The target is a bacterial MarR family transcriptional regulator, a DNA-binding protein. The site is mostly helical, with adjoining loops, and mixes nonpolar side chains with polar and charged ones.

Target sequence: MSTPQEDHEQVLQLAGELRILIGKLRRRLREEAHLGDVSMSQASVLSRLERDGPATASSLARAEGMRPQSMAATVQALTEARMVTGAPDPADGRQTILTLTDSCRAWIAASRAAREDWLARTIETRLAPAEVTELERAVALLNRLAQ

Starting design, an 84-residue minibinder: QKPYNYSPFKVIKFLNDADEVFKANGGTLDEDQAISLVANAPDKYLTKENKEAVIKYLRSVFKKVDTINFKEFVYATHLALKRL

The two are predicted to dock like this:
């Protein structure tokens, strides 16, 4: 029979294990994305633009926890590579709204589809049907934590 | 894991040019058009090995369909280069 202190310690250990697992799985999925010479900062900005839509460099810097000059360099590289494009902000013409180019958006979507395909095949080959059911329940719990 | 024989920066520059070709042709290309598009890509964007891998994969895609749109072309290109 566990005590309240033992229960709390078990939850703390579970939280630590979850953090490590999430990091490991994210890294494995990034390996399947085959980003090549795209840096982690560049990939994160592209993913955010794909997920959240158009943004200014200043809002991206805040969201990514980057200094303004570092974000400016990242944006310049992505713009030069024609992955990102800018247009005047209709609310403040002195600012630039950044968006993904159609080609970059299509590339990111292709990469996401390939990673999900790999993950689905990995689930099918490495887990028994009962374990897949357990995984579904675990995903539901994780979604509740992420809310 | 495996070393990558391509740069997403260079591939996306090629894909920007490819998008214009799709737009000029009503949004889809047939097999000959798609293969020609890859074969004629500047070598600075796609190496000969890249082109060969993409063309081989496109031929397999066109066994199942008559035309593809730009998103399908990008997906095919991504998969071909990932497997290289």
């Amino acid at each position: 029979m566990s005590t309240p202190q033992e229960d709390h310690e078990q939850v703390l250990q579970l939280a630590g294990e979850l953090r490590i697992l999430i990091g490991k799985l994210r890294r494995r999925l990034r390996e399947e994305a085959h980003l090549g010479d795209v840096s982690m900062s560049q990939a994160s900005v592209l993913s955010r633009l794909e997920r959240d839509g158009p943004a200014t460099a200043s809002s991206l810097a805040r969201a990514e926890g980057m200094r303004p000059q570092s974000m400016a360099a990242t944006v310049q590289a992505l713009t030069e590579a024609r992955m990102v494009t800018g247009a005047p902000d209709p609310a403040d013409g002195r600012q630039t709204i950044l968006t993904l180019t159609d080609s970059c958006r299509a590339w990111i979507a292709a990469s996401r589809a390939a990673r999900e395909d790999w993950l689905a095949r990995t689930i099918e080959t490495r887990l028994a049907p009962a374990e897949v059911t357990e995984l579904e329940r675990a995903v539901a719990l994780l979604n509740r934590l992420a809310q | 894991q495996k070393p990558y024989n391509y740069s997403p920066f260079k591939v996306i520059k090629f894909l920007n040019d490819a998008d214009e070709v799709f737009k000029a042709n009503g949004g889809t290309l047939d097999e000959d058009q798609a293969i020609s598009l890859v074969a004629n890509a500047p070598d600075k964007y796609l190496t000969k090995e890249n082109k060969e891998a993409v063309i081989k994969y496109l031929r397999s895609v066109f066994k199942k369909v008559d035309t593809i749109n730009f998103k399908e072309f990008v997906y095919a290109t991504h998969l071909a280069l990932k497997r290289l």

All structures and binding changes described here were predicted by computation, not observed in experiments. Mutations are always in the binder, and each trial was compared with the working design, the best one up to that point.

## Trial 1: position 9

Phe9→Lys was predicted to be beneficial and entered the working design. In the binder's first helix, lysine kept the ring's packing against target Asp37, Val38, Ala81 and Met83 and added hydrogen bonding to Asp37. Its long stem and polar tip may suit this mixed surface. Binder Tyr75 also gained a hydrogen bond to target Asp117.

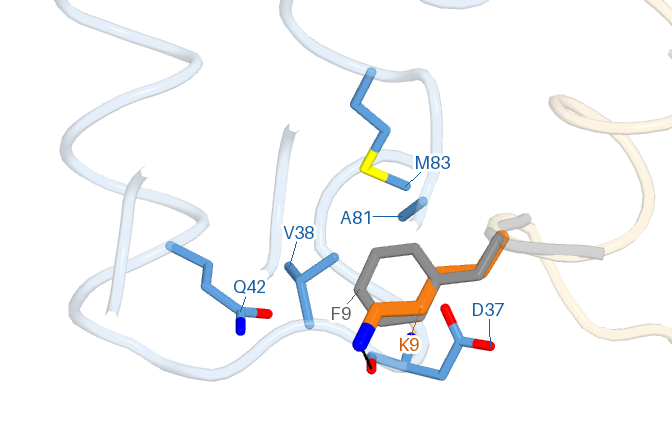
Phe9→Lys, with the old side chain gray, the new one orange, and target Asp37, Val38, Gln42, Ala81 and Met83 blue. Each close-up shows one of several predicted models, with close polar atoms joined by dashes; the description keeps to bonds found in a majority of the models.

## Trial 2: position 7

Ser7→Asn ranked lower. This loop serine had hydrogen-bonded to target Asp37, whereas asparagine found no lasting partner, and the bond from binder Lys9's backbone to Asp37 also went. The short hydroxyl probably fitted a spacing that the longer amide could not.

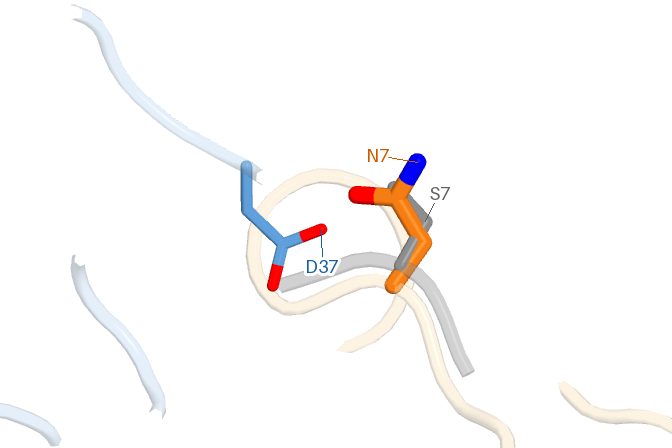
Ser7→Asn beside target Asp37.

## Trial 3: position 16

The predicted effect of Asn16→Glu was negative. On the first helix, glutamate still hydrogen-bonded to target Ser103 but lost the bond to the backbone of target Arg82. A likely reason is that an amide can donate a hydrogen bond and a carboxylate cannot.

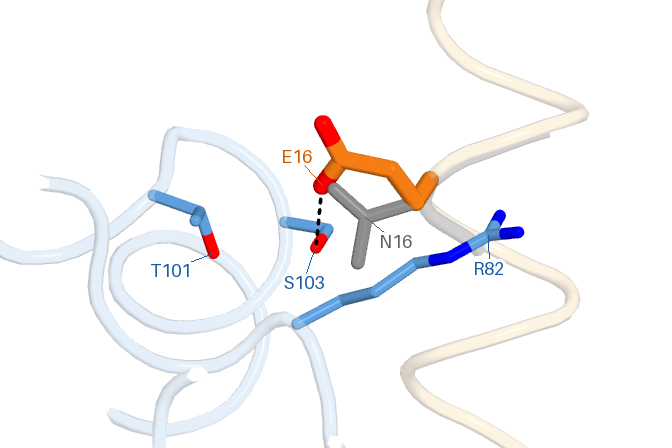
Asn16→Glu with target Arg82, Thr101 and Ser103.

## Trial 4: position 12

Ile12→Tyr was predicted to be strongly deleterious. Isoleucine had nestled among target Met83, Cys104 and Trp107, and the variant could not be placed reliably. The large, hydroxyl-tipped ring may have overfilled this nonpolar spot.

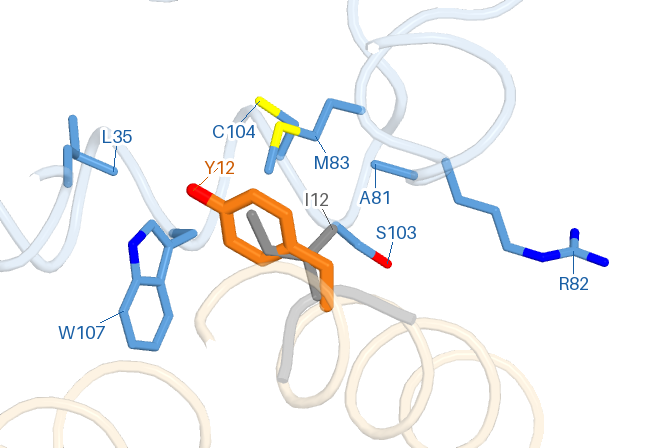
Ile12→Tyr among target Met83, Cys104 and Trp107.

## Trial 5: positions 7 and 19

Ser7→Asn/Asp19→Lys ranked far lower, with no trustworthy model of the complex. Binder Asp19 had sat near target Asp102, so reversing its charge might have eased repulsion. However, it came with a mutation already unfavorable alone, leaving its own effect unresolved.

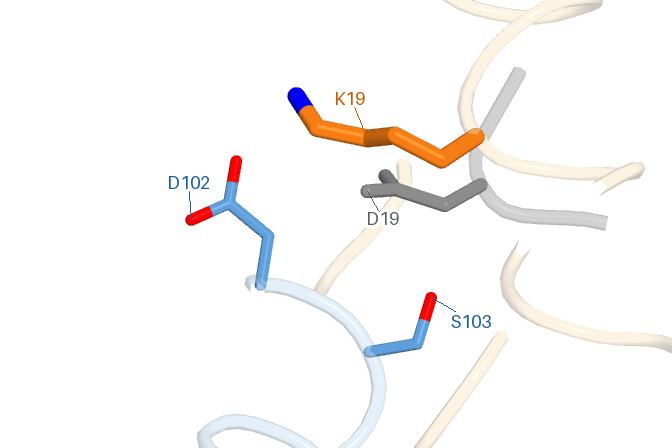
Asp19→Lys near target Asp102 and Ser103.

## Trial 6: position 70

Phe70→Lys was predicted to be deleterious. In the fourth helix, packing against target Ser103 gave way to a hydrogen bond, and binder Asp19 no longer sat close to target Asp102. Both look helpful, so the contacts explain little, though losing the ring's nonpolar surface may have cost more.

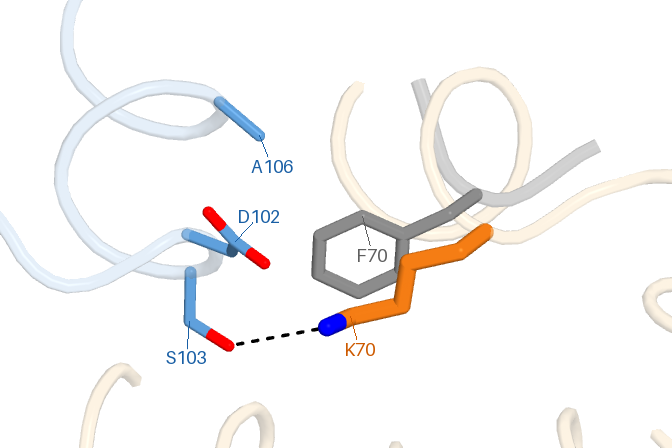
Phe70→Lys with target Asp102, Ser103 and Ala106.

## Trial 7: position 23

For Lys23→Glu, the predicted effect was negative. This first-helix lysine had formed a salt bridge with target Asp102, while glutamate made no persistent contact. Another acid presumably suited this negatively charged neighborhood poorly.

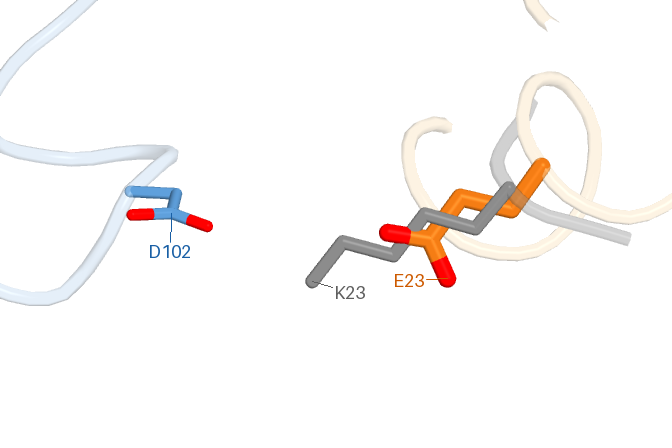
Lys23→Glu near target Asp102.

## Trial 8: position 82

Lys82→Ile ranked higher and was carried forward. At the end of the fourth helix, lysine had no stable partner in the working design, whereas isoleucine rested against target His34. That packing may have outweighed the loss of the salt bridge between binder Asp17 and target Arg82. Binder Lys9 also gained a hydrogen bond to target Gln42.

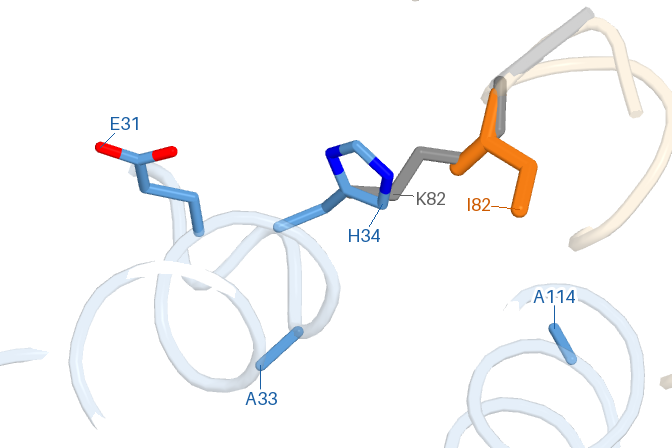
Lys82→Ile with target Glu31, Ala33, His34 and Ala114.

## Trial 9: position 74

Val74→Tyr had a strongly negative predicted effect. Valine had tucked the fourth helix against target Ala106 and Trp107. The variant's placement was uncertain, but a reasonable inference is that the helices met too closely to admit a ring.

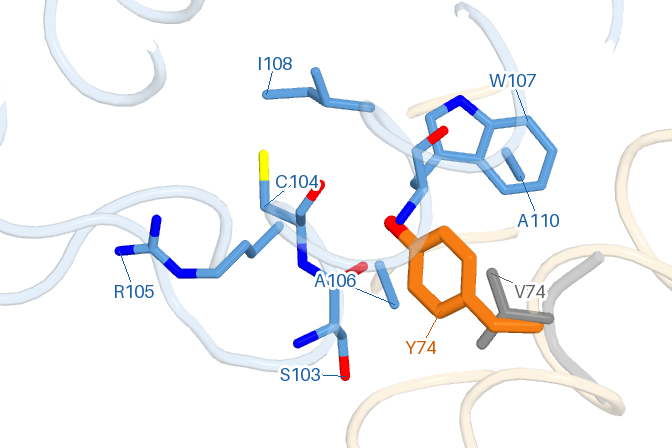
Val74→Tyr laid onto the earlier design's pose, with target Ser103, Ala106, Trp107 and Ala110.

## Trial 10: position 9

Lys9→Phe was predicted to be neutral, so lysine stayed. The restored ring covered the same target patch and kept the binder's backbone hydrogen bond to target Asp37, while lysine's side-chain bonds were lost. Lysine's advantage in trial 1 thus seemed to depend on the surrounding sequence.

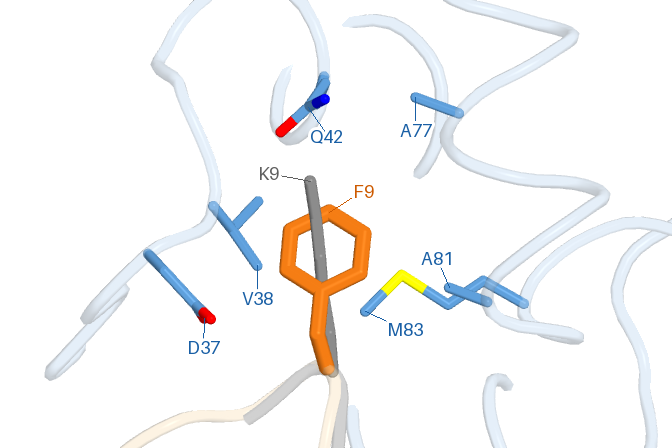
Lys9→Phe with target Asp37, Val38, Gln42, Ala81 and Met83.

## Trial 11: position 74

Val74→Arg ranked much lower. Arginine touched target Asp102 and Ala106 but formed no salt bridge and gave up target Trp107. Binder Ile12 also lost its packing against target Cys104 and Trp107. As with tyrosine, excess bulk probably disturbed the fit.

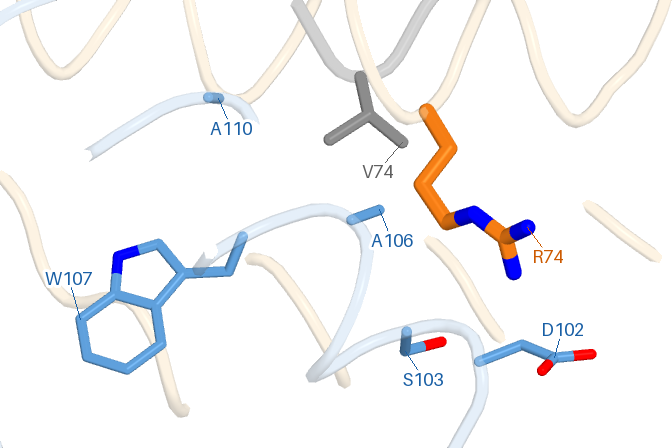
Val74→Arg with target Asp102, Ala106 and Trp107.

## Trial 12: position 9

Lys9→His was predicted to be strongly deleterious. Histidine hydrogen-bonded to target Asp37, but the backbone bonding there disappeared, as did contact with target Val38 and Gln42. Lysine and phenylalanine had both reached those residues, suggesting that the smaller polar ring covered the patch poorly.

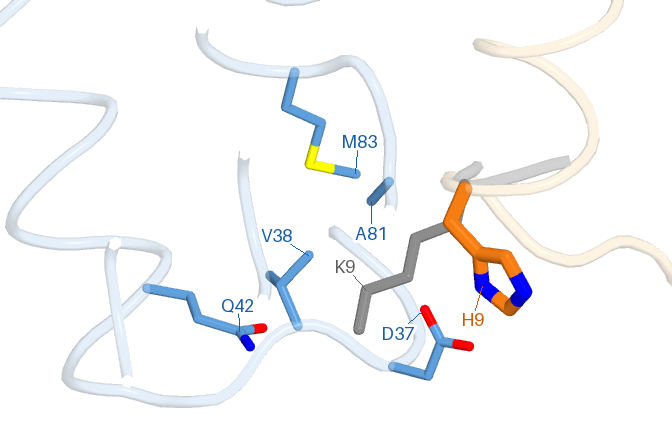
Lys9→His with target Asp37, Val38, Gln42, Ala81 and Met83.

## Trial 13: position 16

With Asn16→Pro, the design ranked far lower. Asparagine had hydrogen-bonded to target Ser103 and the backbone of target Arg82, and no dependable complex emerged for the variant. Proline lacks both a polar side chain and a backbone NH, so it probably removed these bonds and distorted the first helix.

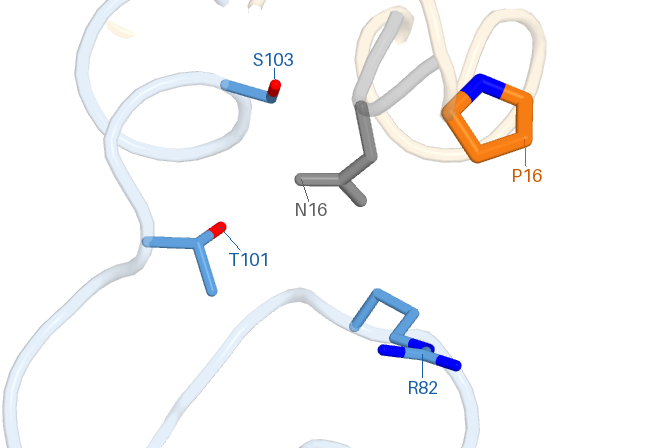
Asn16→Pro laid onto the earlier design's pose, with target Arg82, Thr101 and Ser103.

## Trial 14: positions 78 and 82

His78→Tyr/Ile82→Thr had a positive predicted effect, and both entered the working design. On the fourth helix, tyrosine kept histidine's contacts with target Trp107, Ala110 and Ser111 and extended to His34 and Ala114. Threonine traded packing against target His34 for a hydrogen bond from its own backbone to target Arg30, which binder Gln1 and Pro3 now also reached. Neither mutation can be credited alone.

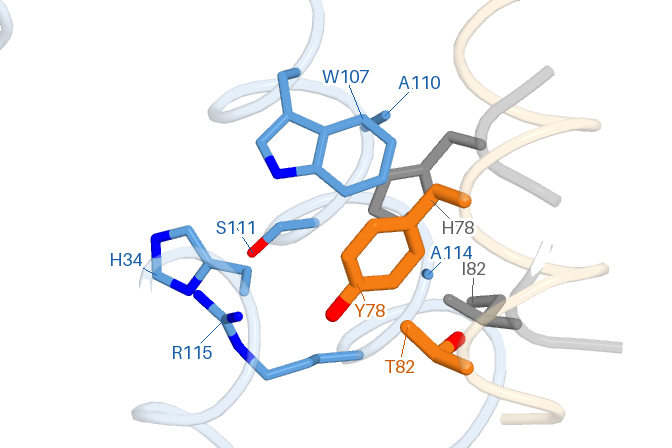
His78→Tyr/Ile82→Thr with target His34, Trp107, Ala110, Ser111 and Ala114.

## Trial 15: position 78

Tyr78→Asn was predicted to be beneficial and was kept. Asparagine gave up target His34 and Ala114, stayed against Trp107 and Ala110, and hydrogen-bonded to Ser111. Pairing with that hydroxyl may have been worth more than the ring's wider coverage. Binder Pro3 and Tyr6 also gained contact with target Ala33.

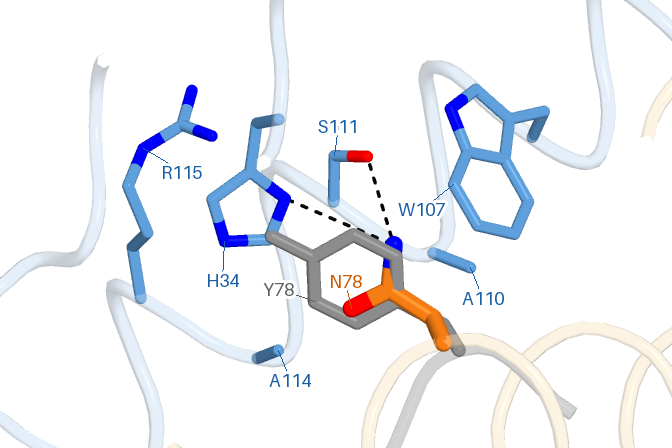
Tyr78→Asn with target His34, Trp107, Ala110, Ser111 and Ala114.

## Trial 16: positions 78 and 83

Asn78→Leu/Arg83→Glu ranked much lower. Leucine preserved the packing but could not hydrogen-bond to target Ser111. In the binder's tail, glutamate lost the backbone bond that arginine had made to target Arg30, and binder Gln1 and Pro3 let go of that residue too. Either mutation, or both, could have been responsible.

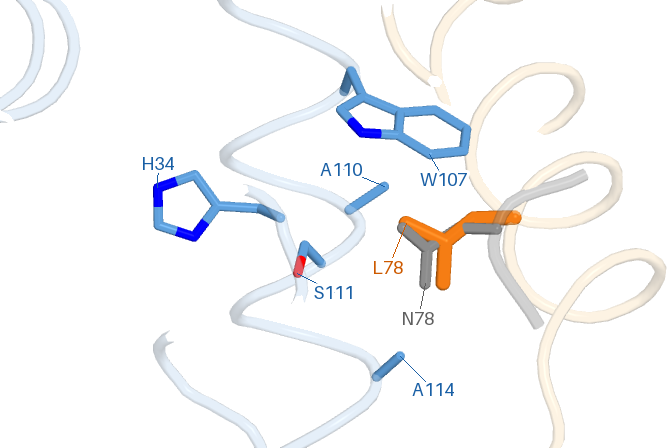
Asn78→Leu with target Trp107, Ala110 and Ser111.

## Trial 17: position 8

The predicted effect of Pro8→Leu was negative. Proline, at the start of the first helix, had touched target Gly36, while leucine reached target Leu35, Asp37, Met83 and Trp107. However, binder Pro3 and Thr82 lost contact with target Arg30. Proline's rigidity may have helped position the neighboring loop.

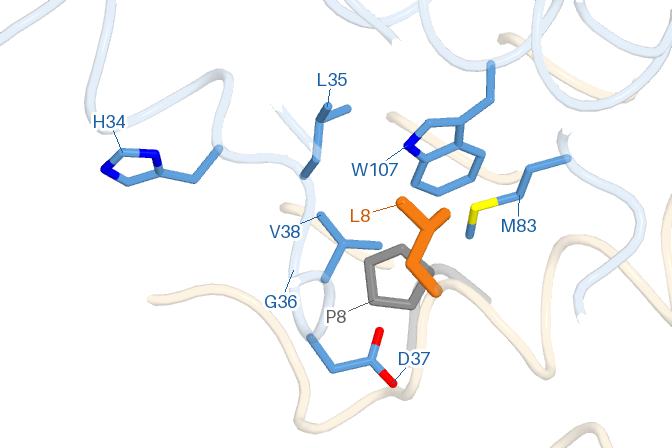
Pro8→Leu with target Leu35, Gly36, Asp37, Met83 and Trp107.

## Trial 18: positions 15 and 75

Leu15→Arg/Tyr75→Trp was predicted to be strongly deleterious, and the binder had no well-defined placement. Leucine had lain against target Trp107, while tyrosine had covered target Ala110, Ala113 and Ala114 and hydrogen-bonded to Asp117. Burying a charge and losing the hydroxyl are both plausible costs, which this trial could not separate.

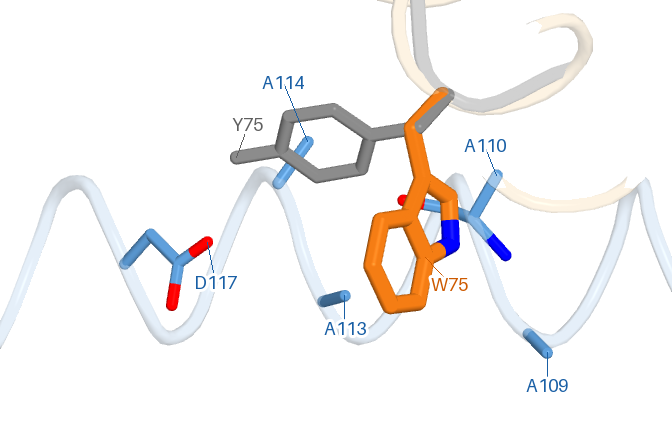
Tyr75→Trp laid onto the earlier design's pose, with target Ala110, Ala113, Ala114 and Asp117.

## Trial 19: position 11

Val11→Leu ranked far lower. Valine had packed against target Trp107 from the first helix, whereas the larger leucine only grazed it. Binder Arg83 also lost its bond to target Arg30. Both side chains are nonpolar, so shape probably made the difference.

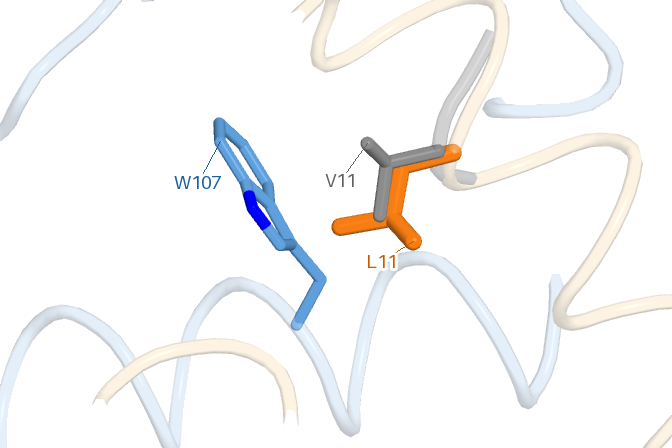
Val11→Leu beside target Trp107.

## What this target wants from a binder

The best design came from trial 15. It carried Phe9→Lys/His78→Asn/Lys82→Thr relative to the start, ranked far higher than it, and had a confidently predicted interface.

Final sequence: QKPYNYSPKKVIKFLNDADEVFKANGGTLDEDQAISLVANAPDKYLTKENKEAVIKYLRSVFKKVDTINFKEFVYATNLALTRL

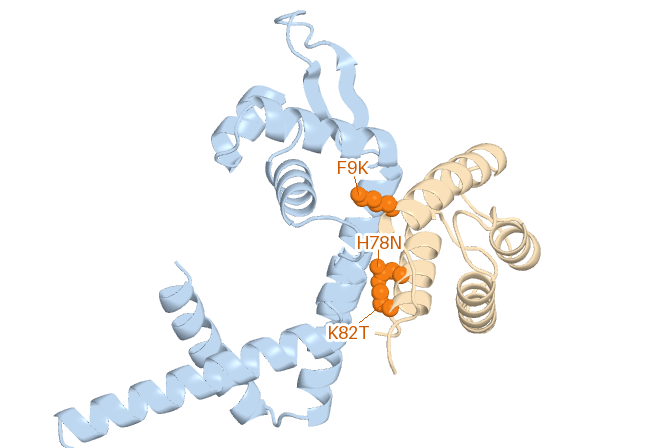
The whole final complex, with the target pale blue, the binder pale orange, and side chains that differ from the start as orange spheres.

The predictions favored closely fitted nonpolar side chains around target Trp107, supplied by binder Val11, Ile12, Leu15 and Val74. Every larger replacement tried alone at positions 11, 12 or 74 ranked far lower.

Around that core, they favored well-placed polar groups: binder Ser7 for target Asp37, Asn16 for the target's Arg82 and Ser103, and Asn78 for target Ser111. Binder Tyr75 reached target Asp117, though it was never varied alone. Position 9 accepted lysine or, in a later background, phenylalanine. At position 82 isoleucine outranked lysine, and threonine arrived as part of a pair, touching target Arg30 and His34 in the final model.

The predictions argued against extra bulk in the core, histidine at 9, proline at 16, acids at 16 or 23, and replacing Pro8 with leucine or Phe70 with lysine. A new local contact was not enough by itself, so each mutation is best judged by what it does to the whole interface.